User: The target is a DUF6455 domain-containing protein from Hyphomicrobiales.

Target sequence: MRIPDIFQRMTWRADLMEAMIRKLGLSGQIRHLRDTAQVMGNAAHRCLNCEQPDACQEWLARENSPRHPPGYCRNREFFERIIAETEADTRVSSSS

Starting binder: MSFFRETVRYFAEALEKKEPNKEFLKEILEKFEEAAEESEIFFFFLQVFFEQLLEELEANDEVDEELIEKIKELFEELFRRRRRR

Folding the sequences together gives this model.
Amino acid sequence: MRIPDIFQRMTWRADLMEAMIRKLGLSGQIRHLRDTAQVMGNAAHRCLNCEQPDACQEWLARENSPRHPPGYCRNREFFERIIAETEADTRVSSSS
Amino acid sequence: MSFFRETVRYFAEALEKKEPNKEFLKEILEKFEEAAEESEIFFFFLQVFFEQLLEELEANDEVDEELIEKIKELFEELFRRRRRR
């Protein structure tokens, strides 16, 4: 594998993860995570080892306002936990 | 952000041609620091990717060990500067 190809693999996966976070509406919650560097580093590691980047890219292009990540996503459990916490926080804040 | 992607592309192309000198590496380090402020996602990937990158480079017999050491020094300095606890 050529050196530019190795770096392109990284930047492509980073783009996908950033888009996933935006598409799921989690940008704000991720900014407030405890131990953000460690948590996000672990998420990046899982995404770098993902075997479905093409499917991820097509899913991101296709979905408009998804509530959940695709089933094959290596970060599915991570995203689902943040989604659940976000919904719990929203429920508490709007209890009027 | 295209700024971070362009910096990474610029760095990767220079590494392939074995052209980096001290001034180039200093420029890349400063650009990576600027990019990290604009996109933490890319910086997290760069941190994790560094270990994977070294494994790929060390497994590749065509890559010069001197180049690998220069890459190690660059990333060690980058992470040292960002490691504020």

Model: Every structure and effect on binding here is a computed prediction, not a measurement.

User: Take L15W/F45I. Binder L15 (helix 1) touches target I3 and F7; F45 (helix 3) sits among target M10, R13, A14, M17, A44, C47 and L48. Does this mutant bind more poorly, as my colleague thinks?

Model: Yes, the prediction agrees. W15 finds no steady contact, I45 meets target A14, M17, E18 and M40, and the binder shifts. Either mutation could be responsible, and neither is kept.

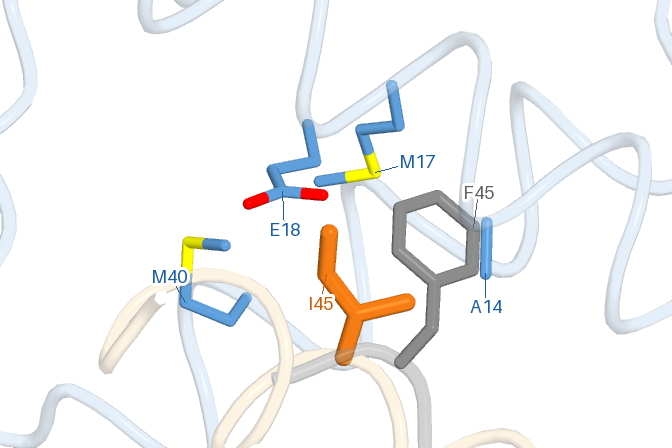
F45I near target A14, M17, E18 and M40, with the old side chain gray, the new orange and target residues blue. In every panel, a dashed line is a polar contact in that particular model; only those that persist from model to model count as bonds in the text.

User: In helix 3, E40 has no steady contact and F42 touches target T11, A14 and D15. Is E40P/F42Y a stronger or weaker candidate?

Model: Stronger, by prediction, making it the best design so far. Y42 hydrogen-bonds to target D15 and E18, while P40 makes no steady contact. The hydroxyl plausibly suits these acids, though proline may contribute too.

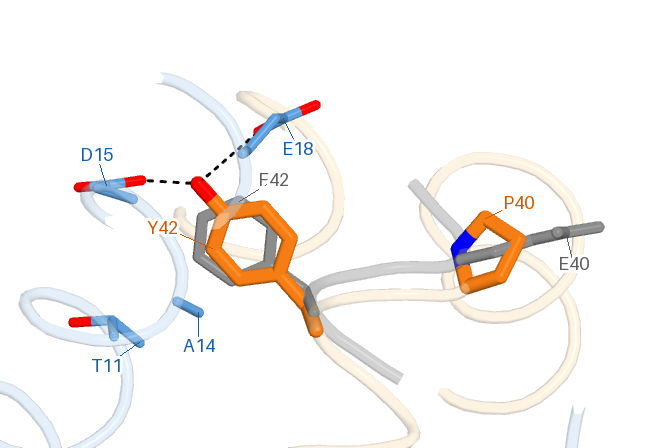
E40P/F42Y with target T11, A14, D15 and E18.

User: A12, in helix 1, touches target P4 and F7. Would A12V improve the best design so far?

Model: Probably not; it is modelled as worse. V12 meets target I3 instead, and binder L15 loses target I3 and F7, perhaps because the added bulk displaces it.

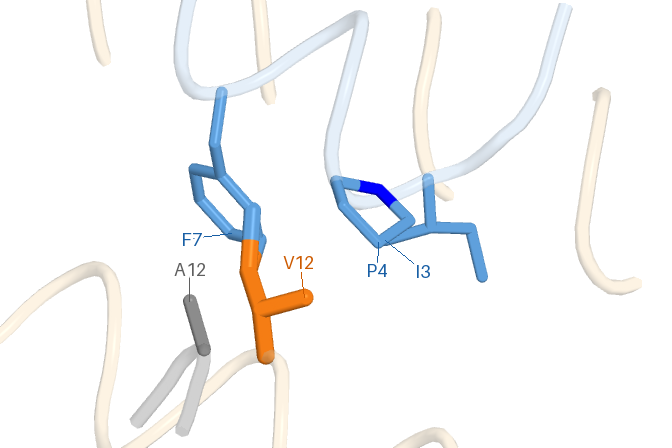
A12V with target I3, P4 and F7.

User: F45 still occupies its pocket between target M10, M17 and L48. Verdict on F45I alone?

Model: Predicted detrimental. I45 touches only target A14 and E18, and the binder shifts. Isoleucine probably cannot fill the space that the aromatic ring does.

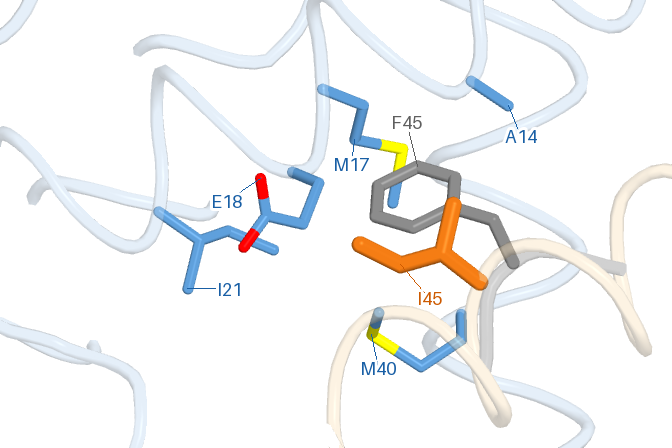
F45I with target A14, M17, E18, I21 and M40.

User: R5, in helix 1, forms a salt bridge with target D15. What verdict would you give R5I?

Model: Unfavourable; predicted binding falls sharply. I5 rests against target F7 and T11, which apparently cannot replace arginine's long, polar reach.

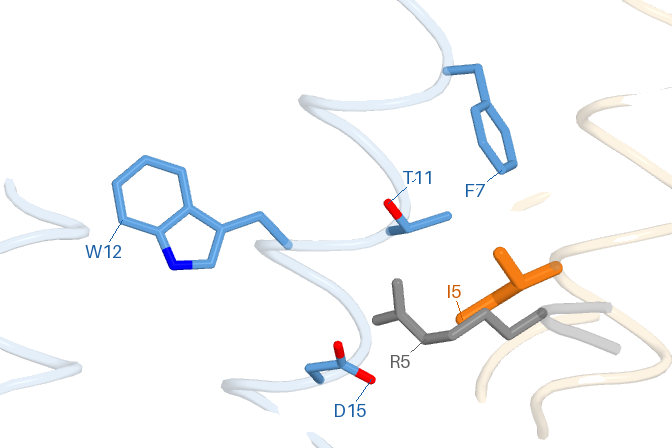
R5I with target F7, T11, W12 and D15.

User: F79, in helix 4, has no steady target contact. Is my colleague right that F79K weakens binding?

Model: No, predicted binding strengthens, and F79K is kept. K79 makes no steady contact either. Elsewhere, binder S2 gains a hydrogen bond to target D15, and F4 meets target M10 and T11, but the contacts don't explain this distant effect.

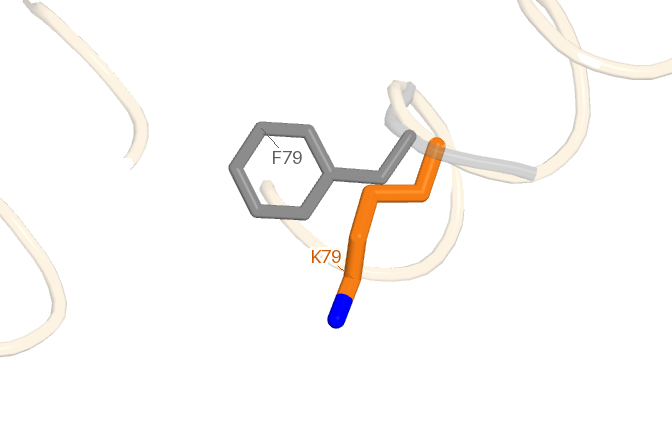
F79K, with no target residue close enough to draw.

User: R5 now touches target T11, W12 and D15; I41, in helix 3, touches target M17, E18 and M40. Is R5E/I41L stronger or weaker?

Model: Much weaker, in the prediction. L41 trades target M40 for I21, while E5 puts a negative charge near target D15. Repulsion is a likely cause, though it isn't isolated.

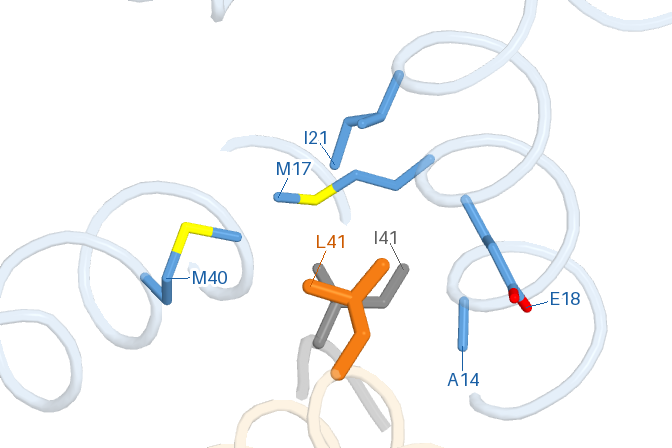
I41L with target A14, M17, E18, I21 and M40.

User: L53, in helix 3, touches target F7. Would L53V make the binder better?

Model: Probably not; it is predicted to be far worse. V53 meets target I3 instead, while binder S2 loses target D15 and F4 loses T11 and A14. In this design, shortening the side chain may unsettle contacts farther away.

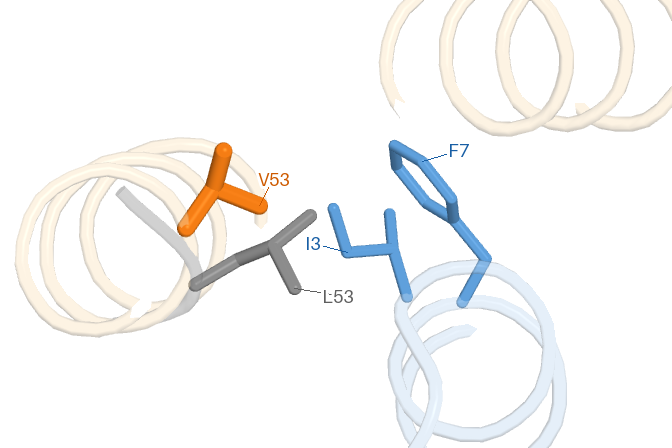
L53V with target I3 and F7.

User: V48, in helix 3, touches target G41, H45 and L48. Verdict on V48I?

Model: Predicted beneficial, so it is kept. I48 lies against target A44, H45 and L48, and binder P40 reaches target I30. The extra carbon probably fills this largely nonpolar surface better.

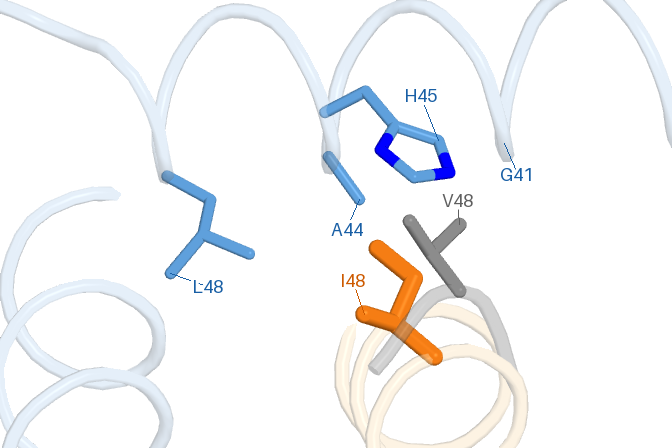
V48I with target G41, A44, H45 and L48.

User: D61 is in a loop, without steady target contact. Your verdict on D61E?

Model: Neutral; predicted binding is about flat, so D61 stays. E61 keeps the charge and likewise has no steady partner.

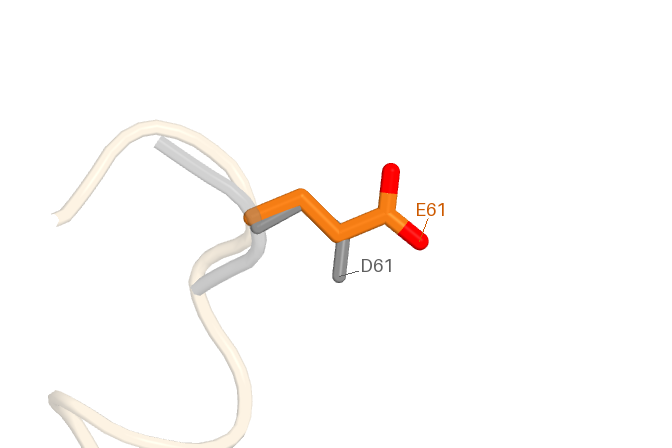
D61E, with no target residue close enough to draw.

User: S2, near the N-terminus, hydrogen-bonds to target D15. In helix 3, I41 touches target M17, E18 and I21, and F44 touches target A37, M40 and G41. My colleague expects S2G/I41V/F44M to bind more poorly. Does it?

Model: Yes, as modelled. G2 loses the hydrogen bond, V41 loses target I21, and M44 retains only M40. Any of these losses could matter.

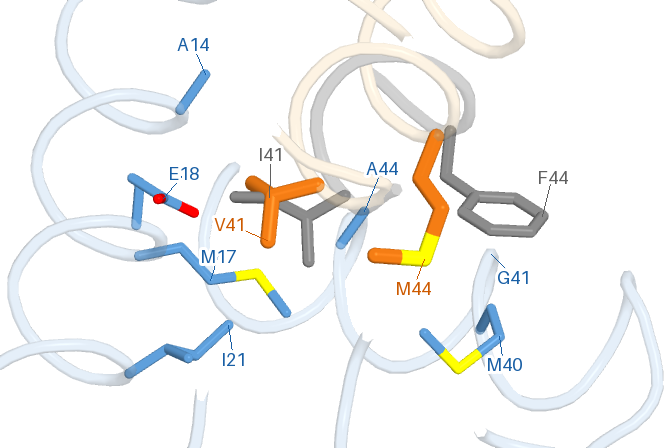
I41V/F44M with target A14, M17, E18, I21, M40, G41 and A44.

User: Y42 touches target A14 and E18 and hydrogen-bonds to D15. Is Y42R stronger or weaker?

Model: Far weaker, by prediction. R42 forms a salt bridge with target D15, but the binder shifts and its S2 and F4 lose contacts. Complementary charge seems no substitute for the ring's shape.

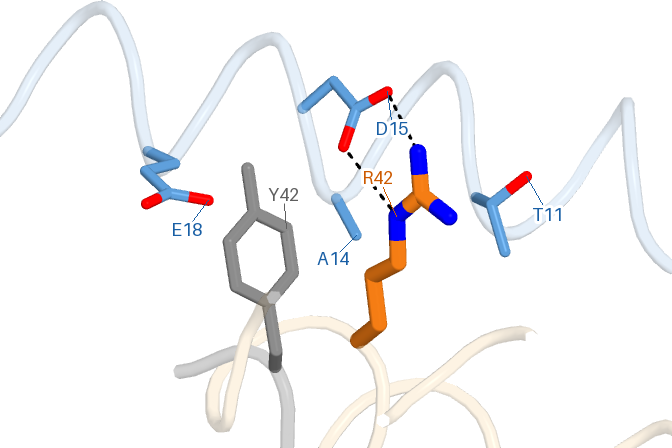
Y42R with target T11, A14, D15 and E18.

User: The binder's M1 has no steady contact. Would M1N help?

Model: Probably not; the prediction is far worse. N1 only grazes target D15 and E18, while binder S2 and R5 both lose D15. Asparagine may disturb that polar cluster.

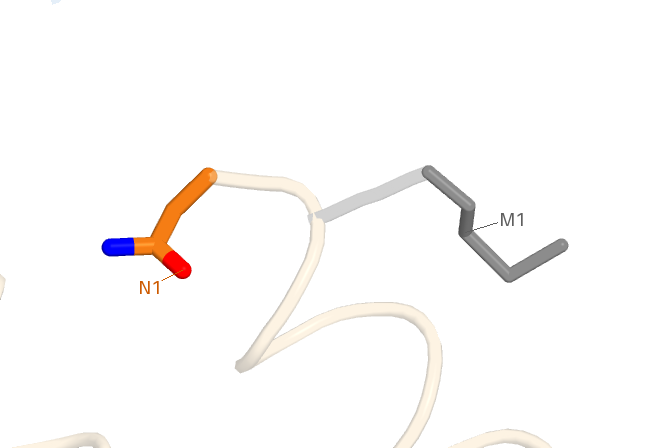
M1N, with no target residue close enough to draw.

User: In helix 1, A12 grazes target I3, and E16 grazes target M1 and P4. I41 still touches target M17, E18 and I21, and F44 target A37, M40 and G41. Verdict on A12V/E16M/I41V/F44Y?

Model: Predicted beneficial; all four are kept. V12 meets target I3 and F7, M16 meets I3, V41 trades I21 for A14, and Y44 retains the old ring's contacts. Better nonpolar cover of target I3 may help, but none earns individual credit, and A12V alone fared worse earlier.

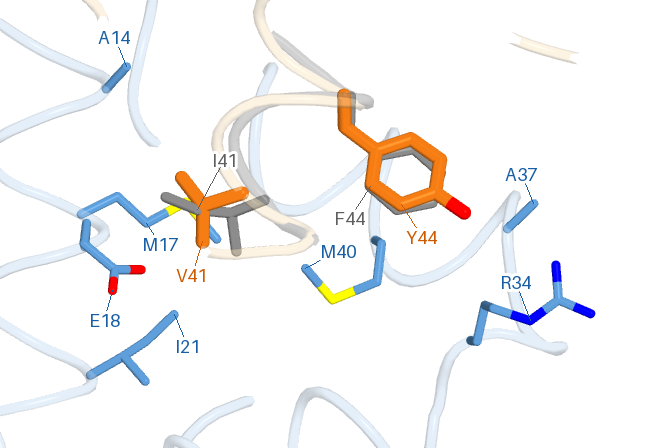
I41V/F44Y with target A14, M17, E18, I21, R34, A37 and M40.

User: S2 still hydrogen-bonds to target D15. What verdict would you give S2P?

Model: Unfavourable; predicted binding drops. P2 makes no steady contact, and binder R5 also loses target D15. Like glycine, proline lacks the hydroxyl, which probably matters here.

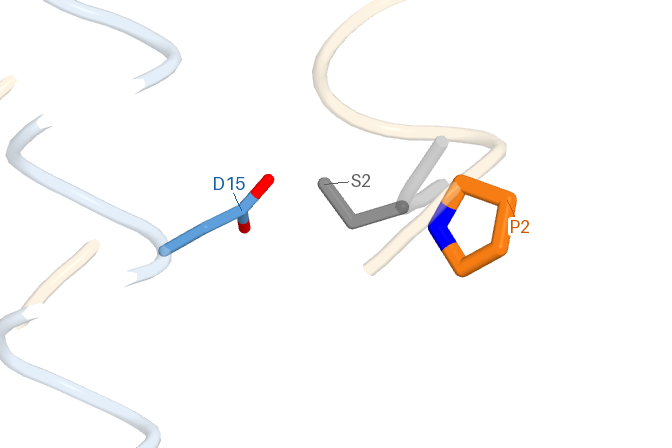
S2P with target D15.

User: R82, in helix 4, has no steady contact. Is R82F a poorer binder, as my colleague suspects?

Model: No, predicted binding is comparable, and R82 stays. F82 finds no steady partner either, which probably explains it.

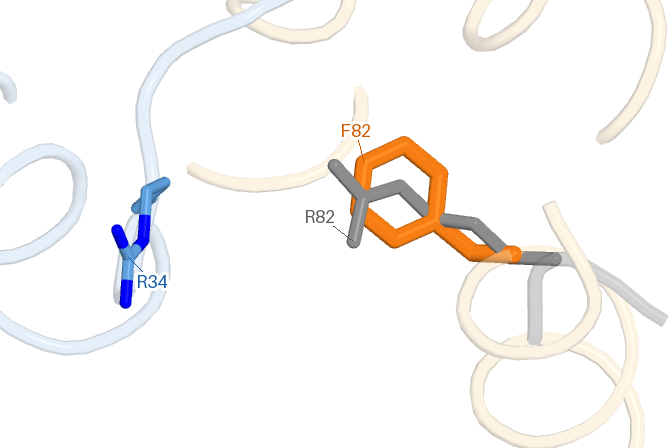
R82F with target R34.

User: A35 in helix 2 and V63 in a loop have no steady contacts; L53 now touches target I3. Is A35V/L53V/V63P stronger or weaker?

Model: Stronger, as modelled, so all three are kept. V53 retains target I3, which binder L57 now joins; V35 and P63 make no steady contact. L53V alone was far worse earlier, so its effect may depend on its surroundings, or the other mutations may outweigh it.

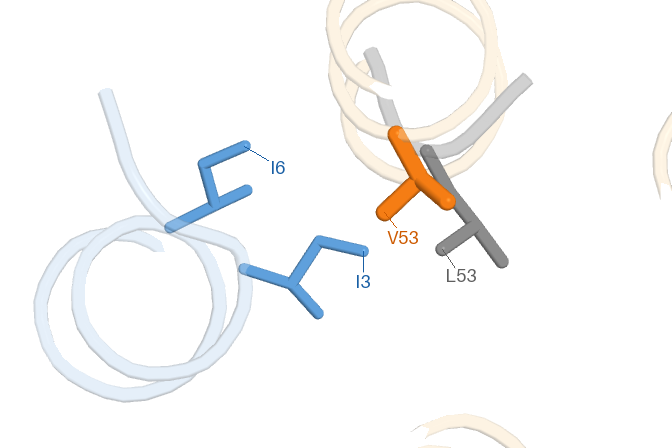
L53V with target I3 and I6.

User: F4, in helix 1, touches target M10, T11 and A14, and P40 touches target I30, R31 and R34. Y42 touches target A14 and E18 and bonds to D15. Would F4Y/P40G/Y42D be better?

Model: Probably not; it is predicted to be much worse. The binder shifts, Y4 has no steady contact, G40 only brushes target E18, and D42 only brushes A14. Aspartate probably suits this acidic patch poorly, though all three could contribute.

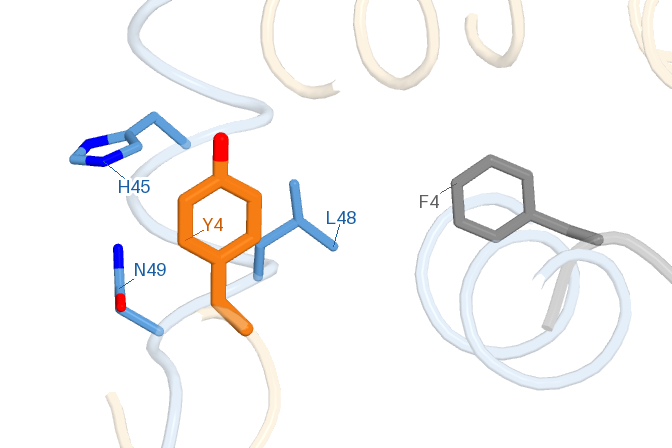
F4Y with target H45, L48 and N49.

User: R5 and V8, in helix 1, touch target F7 and T11, and R5 hydrogen-bonds to target Q8. In helix 3, Q52 touches target I6, and E56 target I3. Verdict on R5H/V8I/Q52L/E56N?

Model: Strongly detrimental, by prediction. I8 and L52 keep the old contacts, H5 hydrogen-bonds to target D15, and N56 to the target's M1 backbone. Binder S2 loses D15, however, and V53 loses I3. The new bonds apparently don't compensate, but no single culprit is isolated.

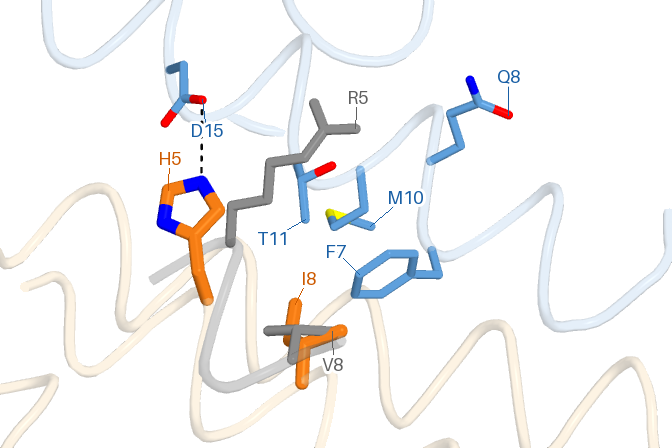
R5H/V8I with target F7, Q8, M10, T11 and D15.

User: Which design is best overall, and what does this target want?

Model: The best is the mutant that added A35V/L53V/V63P, predicted to bind far better than the start. It also carries E40P/F42Y, F79K, V48I and A12V/E16M/I41V/F44Y.

Final binder: MSFFRETVRYFVEALMKKEPNKEFLKEILEKFEEVAEESPVYFYFLQIFFEQVLEELEANDEPDEELIEKIKELFEELKRRRRRR

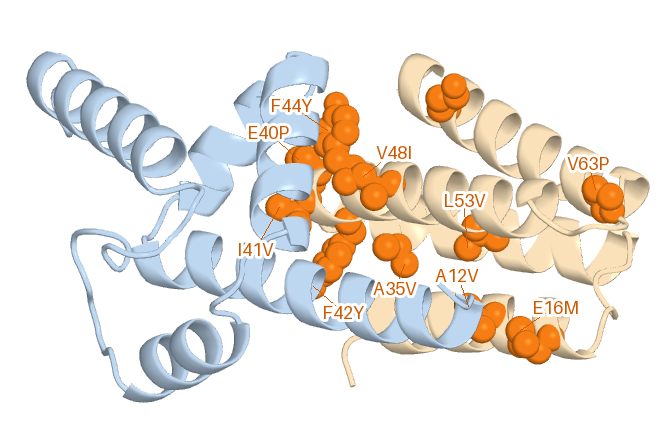
The final complex, with the target pale blue, the binder pale orange and mutated side chains as orange spheres.

The predictions favor aromatic rings on helix 3: F45 in the pocket lined by target M10, M17 and L48, and Y42 over target A14, bonding to D15. They also favor isoleucine at 48, against target A44 and H45. Around these, binder F4, V8, V12, M16, F49, V53 and L57 give nonpolar cover to target I3, I6, F7 and M10, while P40 and Y44 reach the region around target R34 and A37.

At the N-terminus, they favor a hydroxyl at position 2 for target D15, and arginine at 5, although R5 ends up bonding to target Q8. They argue against losing the ring at 42 or 45, introducing asparagine at 1 and, less certainly, placing acids near target D15. Valine at 12 or 53 is favored only in the combinations seen here.